# Mutating a minibinder against coatomer subunit zeta

A tyrosine sits on a helix of coatomer subunit zeta from Micromonas, with a phenylalanine nearby and charged residues around the edges. This was the site addressed by a 63-residue minibinder. The structures and outcomes below all came from computation, and none was measured in the lab.

Target sequence: MVLAGRVLCVMMASASGHVILERFYDPISEPEQMRWRDRLHRAEASSGAGASTVAESDCDKLATRCGVARHGDENMVWCGVGDLRFYAVGSGEYDEYTLAEVLQALASSVKGIVKKGFTEAHAFEHYGMICLALDEIVCDGVVEATTWDTIRRAIKLKMAD

Starting binder: NRYIKAVAEELKRRAGYFSDEVIEKILENIMKVLKEEMGIDPKEAEEIKKELIEIIEEARKKR

Here is the predicted structure of the unmutated complex.
């Protein structure tokens, strides 16, 4: 079944607000991108510090602890693990549950790729693989892979290819 | 190369905001992946690194 709407944005940042990676799945201008970043920051701040953060040992339960906000036809979801913060925005039938599964998939991928604590420094040490994993989770705004087992196999690198 | 394409596209968006120390760490990891996990010839890996550096410098000029 194909959902009406799409993932509009996925972002990973540090707890101090430094953006580490971002994806915008509609062609949008730089000012519009800044508006999205600001909108996400304000929604998270209004929900209370740490309300949607889980311990690293509870990373597999992230989807149950996400903060949620809606603005018009757009749903925003956020959560945190360790020092990392994860955000997603979707439209239409891409509801909070679907977006939370995207963030769960991303967080699980970070855990599997990094195999250390969830910190900005560790994310940069594995930047390319995390970027590749996100491309497997969301393709042109459509959710594709949602489990680490599927993602892990898809991002497995081949010699010289 | 899916790995390089994924990271290059992200660097176009974000590298202008990263410190020199962060950029060095990112490039170091990319080179390790190219050589050790993908088995890319060190000479070819250096050419890819030069291309990534050009992307990073372009992103910094736009910032």
């Amino acid at each position: 079944m194909v959902l009406a709407g799409r993932v509009l944005c996925v972002m990973m940042a540090s707890a101090s607000g430094h953006v580490i990676l971002e994806r915008f799945y509609d062609p949008i201008s730089e000012p519009e991108q800044m508006r999205w970043r600001d909108r996400l920051h304000r929604a998270e701040a209004s929900s209370g510090a740490g309300a949607s953060t889980v311990a690293e040992s509870d990373c597999d339960k992230l989807a149950t602890r996400c903060g949620v906000a809606r603005h018009g036809d757009e749903n925003m979801v956020w959560c945190g693990v360790g020092d990392l913060r994860f955000y997603a925005v979707g439209s239409g039938e891409y509801d909070e549950y679907t977006l939370a599964e995207v963030l769960q998939a991303l967080a699980s991928s970070v855990k599997g790729i990094v195999k250390k604590g969830f910190t900005e420094a560790h994310a940069f040490e594995h930047y390319g693989m995390i970027c590749l994993a996100l491309d497997e989770i969301v393709c042109d705004g459509v959710v594709e892979a949602t489990t680490w087992d599927t993602i892990r196999r898809a991002i497995k690198l081949k010699m010289a290819d | 190369n899916r790995y390089i394409k994924a990271v290059a596209e992200e660097l176009k968006r974000r590298a202008g905001y990263f410190s020199d120390e962060v950029i060095e760490k990112i490039l170091e990891n990319i080179m390790k992946v190219l050589k050790e996990e993908m088995g890319i010839d060190p000479k070819e890996a250096e050419e890819i690194k030069k291309e990534l550096i050009e992307i990073i410098e372009e992103a910094r000029k736009k910032r």

In the starting model, the binder's first helix lay along target G128, C131 and L132 and reached the strand carrying E22 and R23. The following loop and second helix covered target F124 and Y127. Each step mutated the current lead, meaning the best design so far, and was compared with it.

## Step 1: Y3->F + A6->S + E37->Q

By the model's reckoning, this variant was a weaker binder than the starting design. Binder F3 kept the tyrosine's contacts with target G128, M129 and L132, while S6 added hydrogen bonds to target R23, D135 and the C131 backbone. Position 37, in the second helix, remained peripheral. These contacts did not explain the decline.

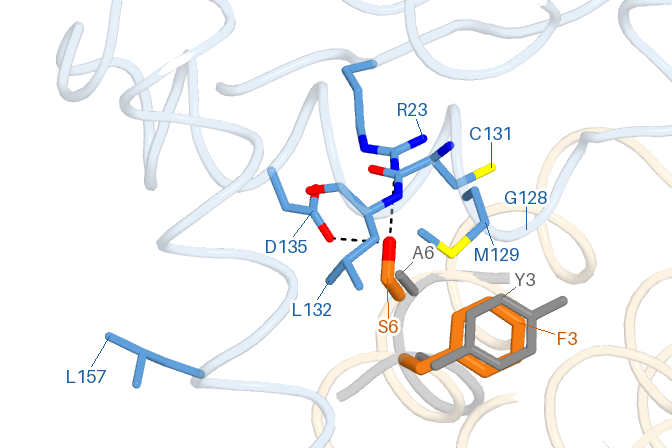
Y3->F and A6->S near target G128, L132 and D135, with old side chains gray, new ones orange and target residues blue. Here and below, any dashes link polar atoms that lie close in one sampled model; some don't hold up in repeat predictions, and the text doesn't count them.

## Step 2: R13->Q

All told, the R13->Q variant was predicted to bind more strongly. Binder R13, in the first helix, had hydrogen-bonded to the target's E22 backbone but placed its positive charge near target R23. Neutral Q13 rested against target E22 and hydrogen-bonded to both E22 and Q33. Relieving repulsion while keeping a polar side chain probably helped, and this became the current lead.

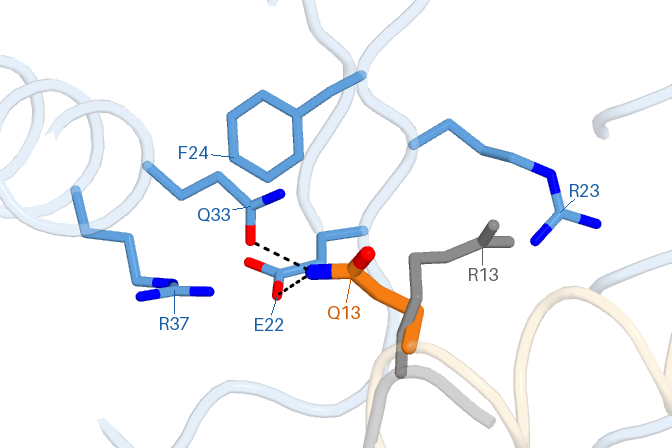
R13->Q beside target E22, R23 and Q33.

## Step 3: N29->Y

N29->Y likely made the binder neither tighter nor looser. In the second helix, binder N29 had touched target E125 and hydrogen-bonded to its backbone. The tyrosine kept the contact without the bond, so its larger surface may only have offset that loss. The lead kept N29.

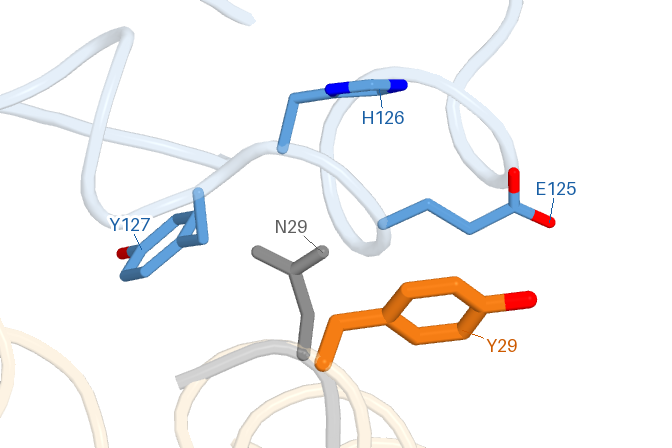
N29->Y next to target E125.

## Step 4: A6->I + I26->L

Per the model, A6->I + I26->L probably impaired recognition of the target. Binder A6 had nestled against target C131 and L132, with a backbone hydrogen bond to R23. Isoleucine reached target D135 and lost that bond. In the second helix, L26 kept target Y127 but lost F124. Either crowding at 6 or poorer coverage at 26 could have been responsible, and both mutations were dropped.

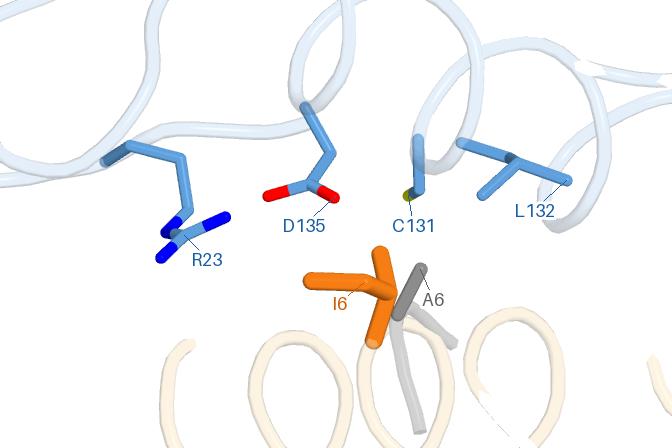
A6->I among target R23, C131, L132 and D135.

## Step 5: E10->G + F18->Y

Applied to the current lead, this pair favored binding in the prediction. Binder E10 had spanned target L21, E22, Y127 and C131 and formed a salt bridge with R23. Glycine gave that up for a backbone hydrogen bond to target Y127, which binder L11 now touched too. In the loop, Y18 retained the contacts with target F124 and Y127 and added hydrogen bonds to Y127 and the I20 backbone.

Removing a side chain may have let the helix settle against the target tyrosine, though this step could not separate the mutations. Both were carried forward.

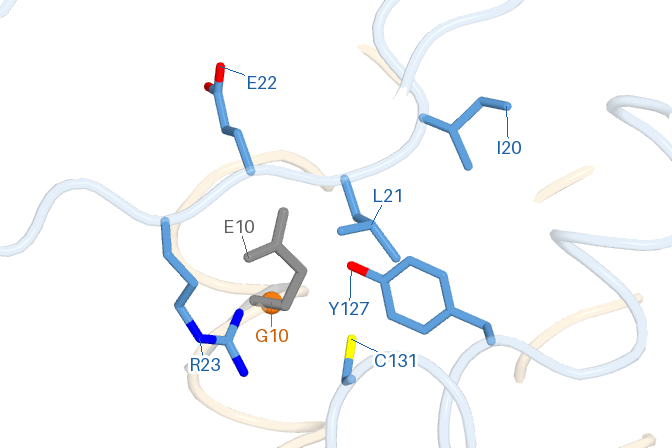
E10->G near target L21, E22, R23 and Y127.

## Step 6: Y3->W + E9->R

By the model's reckoning, this variant bound more weakly than the current lead. Binder W3 kept target G128 and L132 but exchanged M129 for M159. Binder E9 had only grazed target R23, whereas R9 formed a salt bridge with D135 while approaching the like-charged R23. The bulky indole may have fitted poorly, but neither mutation was isolated, and the pair was discarded.

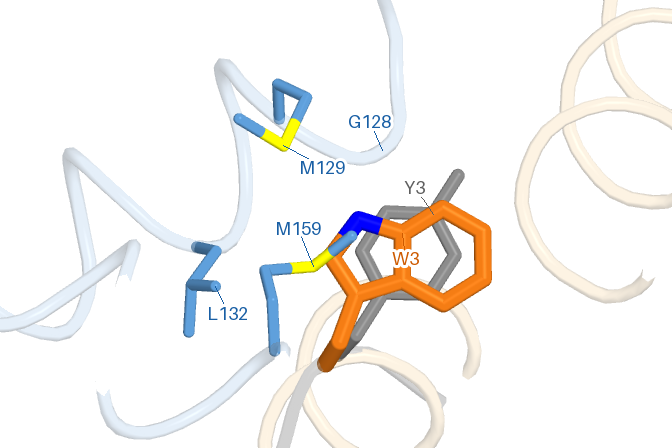
Y3->W against target G128, M129, L132 and M159.

## Step 7: R2->M

All told, the R2->M variant was expected to bind no differently. In the lead's model, binder R2 lay against target K158, placing positive charges together. Methionine kept the contact without the repulsion, but that apparently mattered little at the start of the helix. R2 stayed.

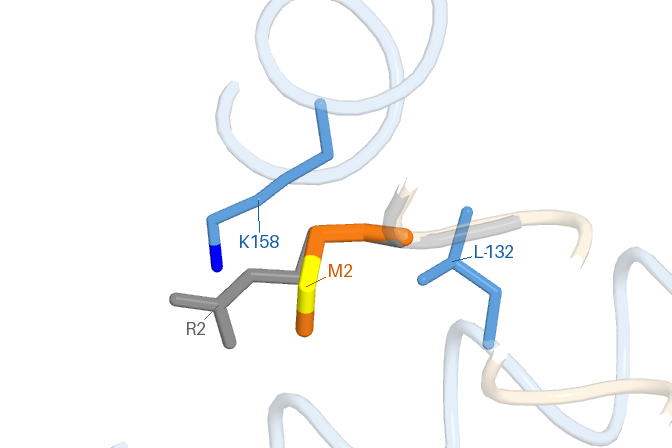
R2->M near target L132 and K158.

## Step 8: E9->N + I26->K

E9->N + I26->K likely made the binder much looser. The model could not place this variant reliably, so its contacts were unknown. Binder E9 had been marginal, whereas I26 had covered target F124 and Y127. Putting a charge against those rings was the more plausible cause, though an unproven one. The lead was unchanged.

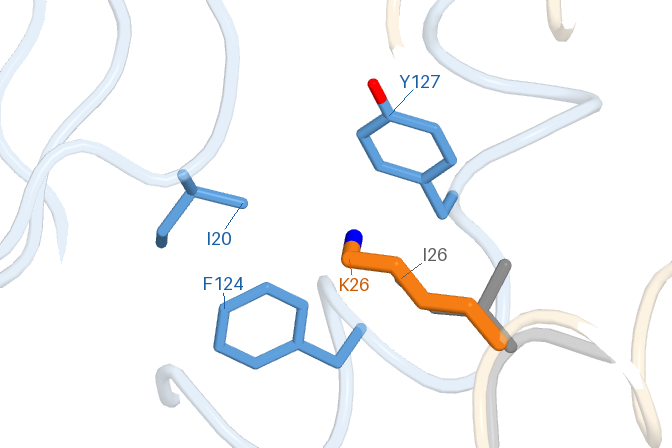
I26->K with target I20, F124 and Y127.

## Step 9: A6->E

Per the model, A6->E probably impaired recognition severely. Binder E6 kept alanine's contacts and even gained a salt bridge with target R23, but it also pressed against the negatively charged target D135. Repulsion, along with the cost of stripping water from a carboxylate beside target C131 and L132, presumably outweighed the bridge. Alanine stayed.

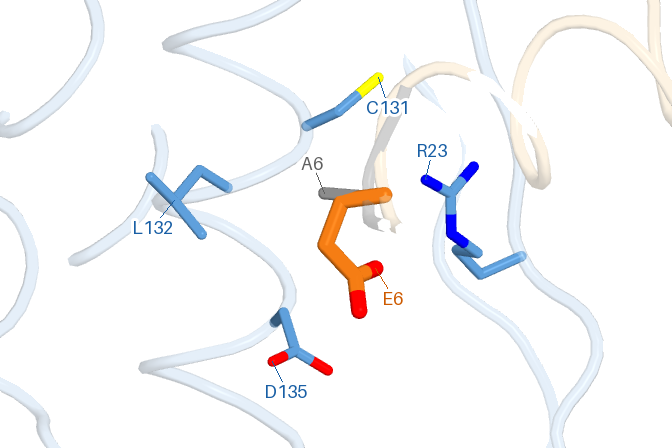
A6->E between target R23 and D135, alongside C131 and L132.

## Step 10: A6->E + G10->F

Applied to the current lead, this pair strongly disfavored predicted binding. Binder E6 again sat near target D135. F10 touched target Y127 but lacked glycine's backbone hydrogen bond, and binder V7 and L11 lost their contacts with target G128 and Y127, respectively. That suggested a displaced helix, although A6->E alone had already been very costly. Neither mutation was kept.

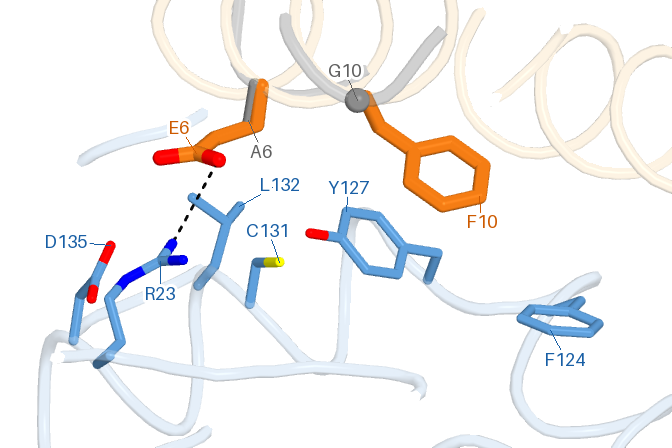
A6->E and G10->F near target R23, Y127 and D135, with the old binder laid onto the new pose.

## Step 11: Y3->F + A6->S

By the model's reckoning, this variant was about as good a binder as the current lead. Binder F3 preserved the contacts with target G128, M129 and L132, suggesting that the hydroxyl was dispensable. S6 kept alanine's interactions and hydrogen-bonded to target D135. The pair was not adopted. Step 1 had used a different lead, so its decline could not simply be blamed on E37->Q.

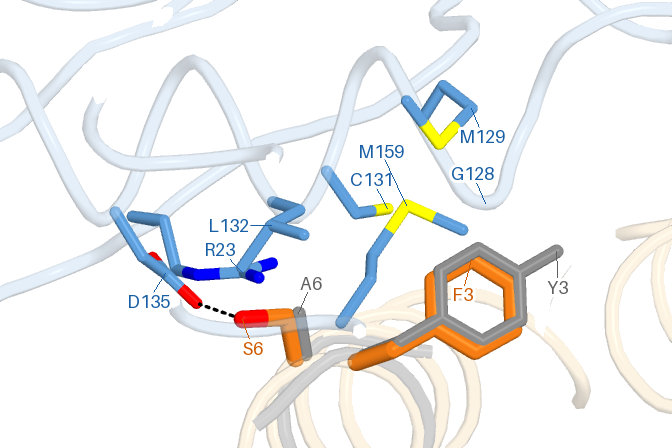
Y3->F and A6->S near target M129, L132 and D135.

## Step 12: V22->N

All told, V22->N left predicted binding about the same. At binder position 22, early in the second helix, both valine and asparagine touched target F124. Tolerance of a polar amide suggested that this position lay at the rim of the hydrophobic patch. Valine was retained.

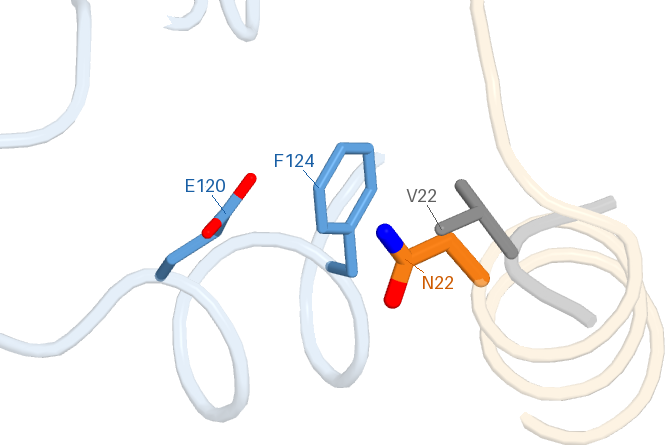
V22->N near target E120 and F124.

## Step 13: E9->R + K25->F + E37->Q

This combination likely made the binder tighter. Binder R9 again bridged to target D135 despite the nearby R23. In the second helix, F25 replaced lysine against target F124 and E125, perhaps offering a better nonpolar surface. Q37 stayed peripheral, while binder Y3 and M38 gained contact with target L157.

No single mutation could take the credit, and both E9->R and E37->Q had appeared in variants predicted to be weaker. All three entered the current lead.

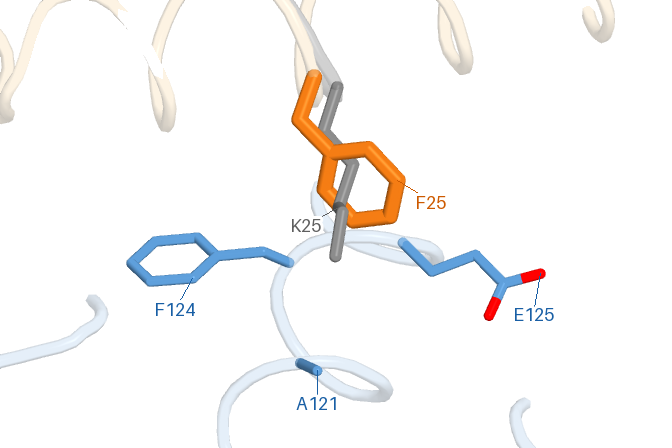
K25->F beside target A121, F124 and E125.

## Step 14: G10->L + L11->F

Per the model, this pair probably damaged recognition badly. Binder L10 touched target L21, E22, R23, Y127 and C131, while F11 kept leucine's contact with Y127. However, the backbone hydrogen bonds from binder 10 to target Y127 and from binder A6 to target R23 disappeared. The added bulk may have propped the helix away from its seat, and the pair was rejected.

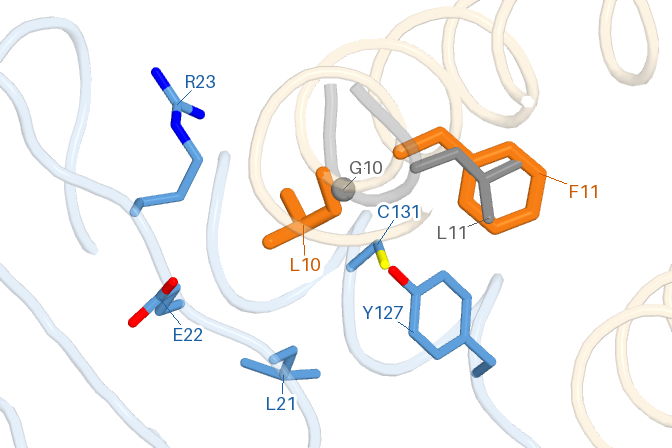
G10->L and L11->F near target L21, R23, Y127 and C131.

## Step 15: R2->A + V7->I + F25->N

Applied to the current lead, these mutations were roughly binding-neutral in the model. Binder A2 lost arginine's salt bridge with target E136 and touched K158 instead. I7, like valine, lay over target G128, and N25 only brushed target A121, F124 and E125. Unless the effects canceled, neither that bridge nor the ring at 25 was essential. The lead stood.

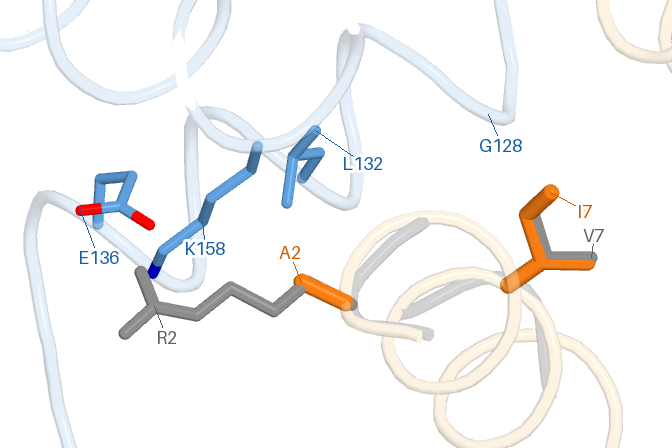
R2->A and V7->I near target G128, E136 and K158.

## Step 16: A6->D

By the model's reckoning, A6->D gave a weaker binder than the current lead. Aspartate kept alanine's contacts but, like glutamate, put a negative charge against target D135, the likely source of the penalty. Binder M38 also lost its contact with target L157 and its backbone hydrogen bond to A160. Alanine remained.

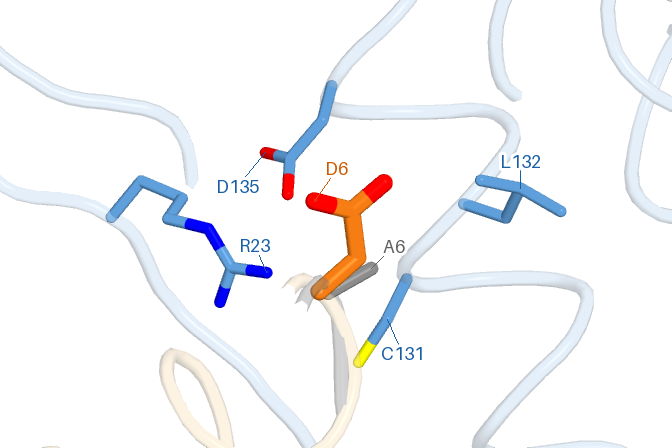
A6->D among target R23, C131, L132 and D135.

## Step 17: A6->L + R9->L + V22->S

All told, this variant was computed to bind more weakly. Like isoleucine earlier, binder L6 reached target D135 and lost the backbone hydrogen bond to R23. L9 touched target R23 but gave up the D135 salt bridge, while S22 still met target F124. Crowding at 6 or the missing bridge could have explained the result. None of the mutations was kept.

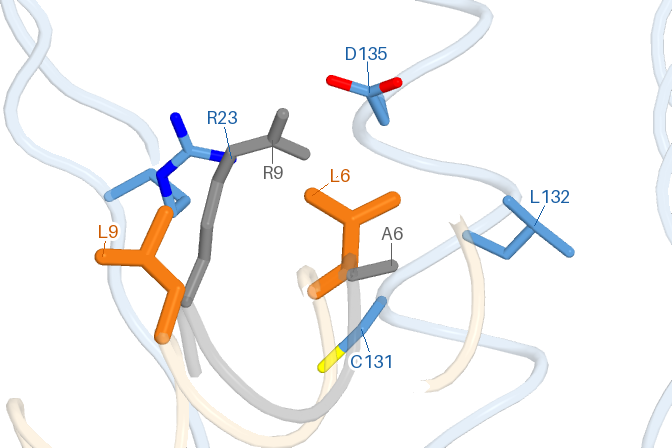
A6->L and R9->L near target R23, L132 and D135.

## Step 18: Y18->F

Y18->F likely made the binder neither tighter nor looser. The loop's ring still touched target I20, F124 and Y127, but its hydrogen bonds to Y127 and the I20 backbone were gone. Binder R14 regained a bond to the target's V19 backbone. The hydroxyl thus seemed optional, hinting that E10->G had mattered more in step 5, albeit in an earlier lead. Y18 stayed.

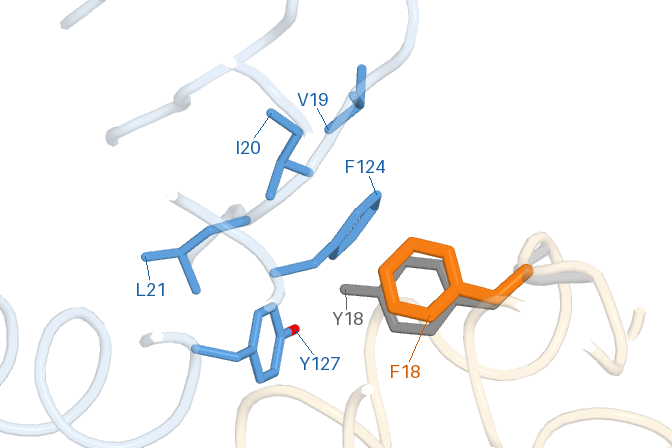
Y18->F against target I20, F124 and Y127.

## The best design

The best design came from step 13 and carried E9->R + E10->G + R13->Q + F18->Y + K25->F + E37->Q. It was predicted to bind far better than the start, with a confidently modelled interface.

Final binder: NRYIKAVARGLKQRAGYYSDEVIEFILENIMKVLKEQMGIDPKEAEEIKKELIEIIEEARKKR

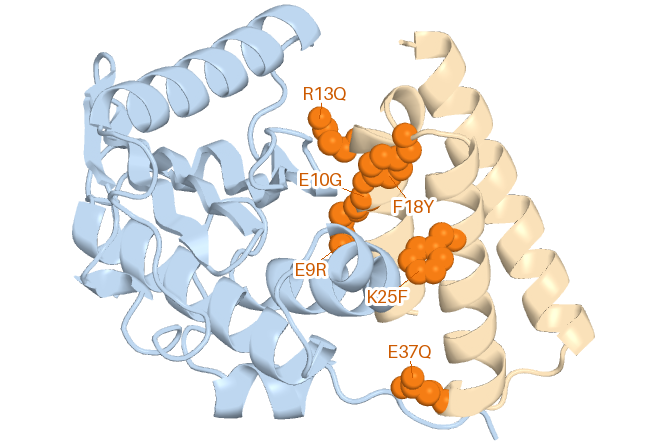
The final complex, with the target pale blue, the binder pale orange and side chains that differ from the start as orange spheres.

## What this target wants from a binder

The predictions favored a first helix with small side chains facing the target: alanine or serine at binder position 6, against target C131 and L132, and glycine at 10, against Y127. Acids at 6 were disfavored, and every variant with a large hydrophobic residue at 6 or 10 fared worse, though always with other mutations present.

Around this close fit, the models favored nonpolar cover. That meant tyrosine or phenylalanine at binder 3, over target G128, M129 and L132, and either ring at binder 18 with isoleucine at 26, over target F124 and Y127. Variants with tryptophan at 3, or leucine or lysine at 26, lost ground, again in combinations.

At the polar edge, glutamine was preferred to arginine at binder 13, facing target E22 and Q33. Arginine at binder 9 could pair with target D135, although its own benefit was unresolved. Binder positions 2, 22, 25 and 29 appeared tolerant. Overall, the predictions favored keeping the first helix closely seated over adding salt bridges or bulk.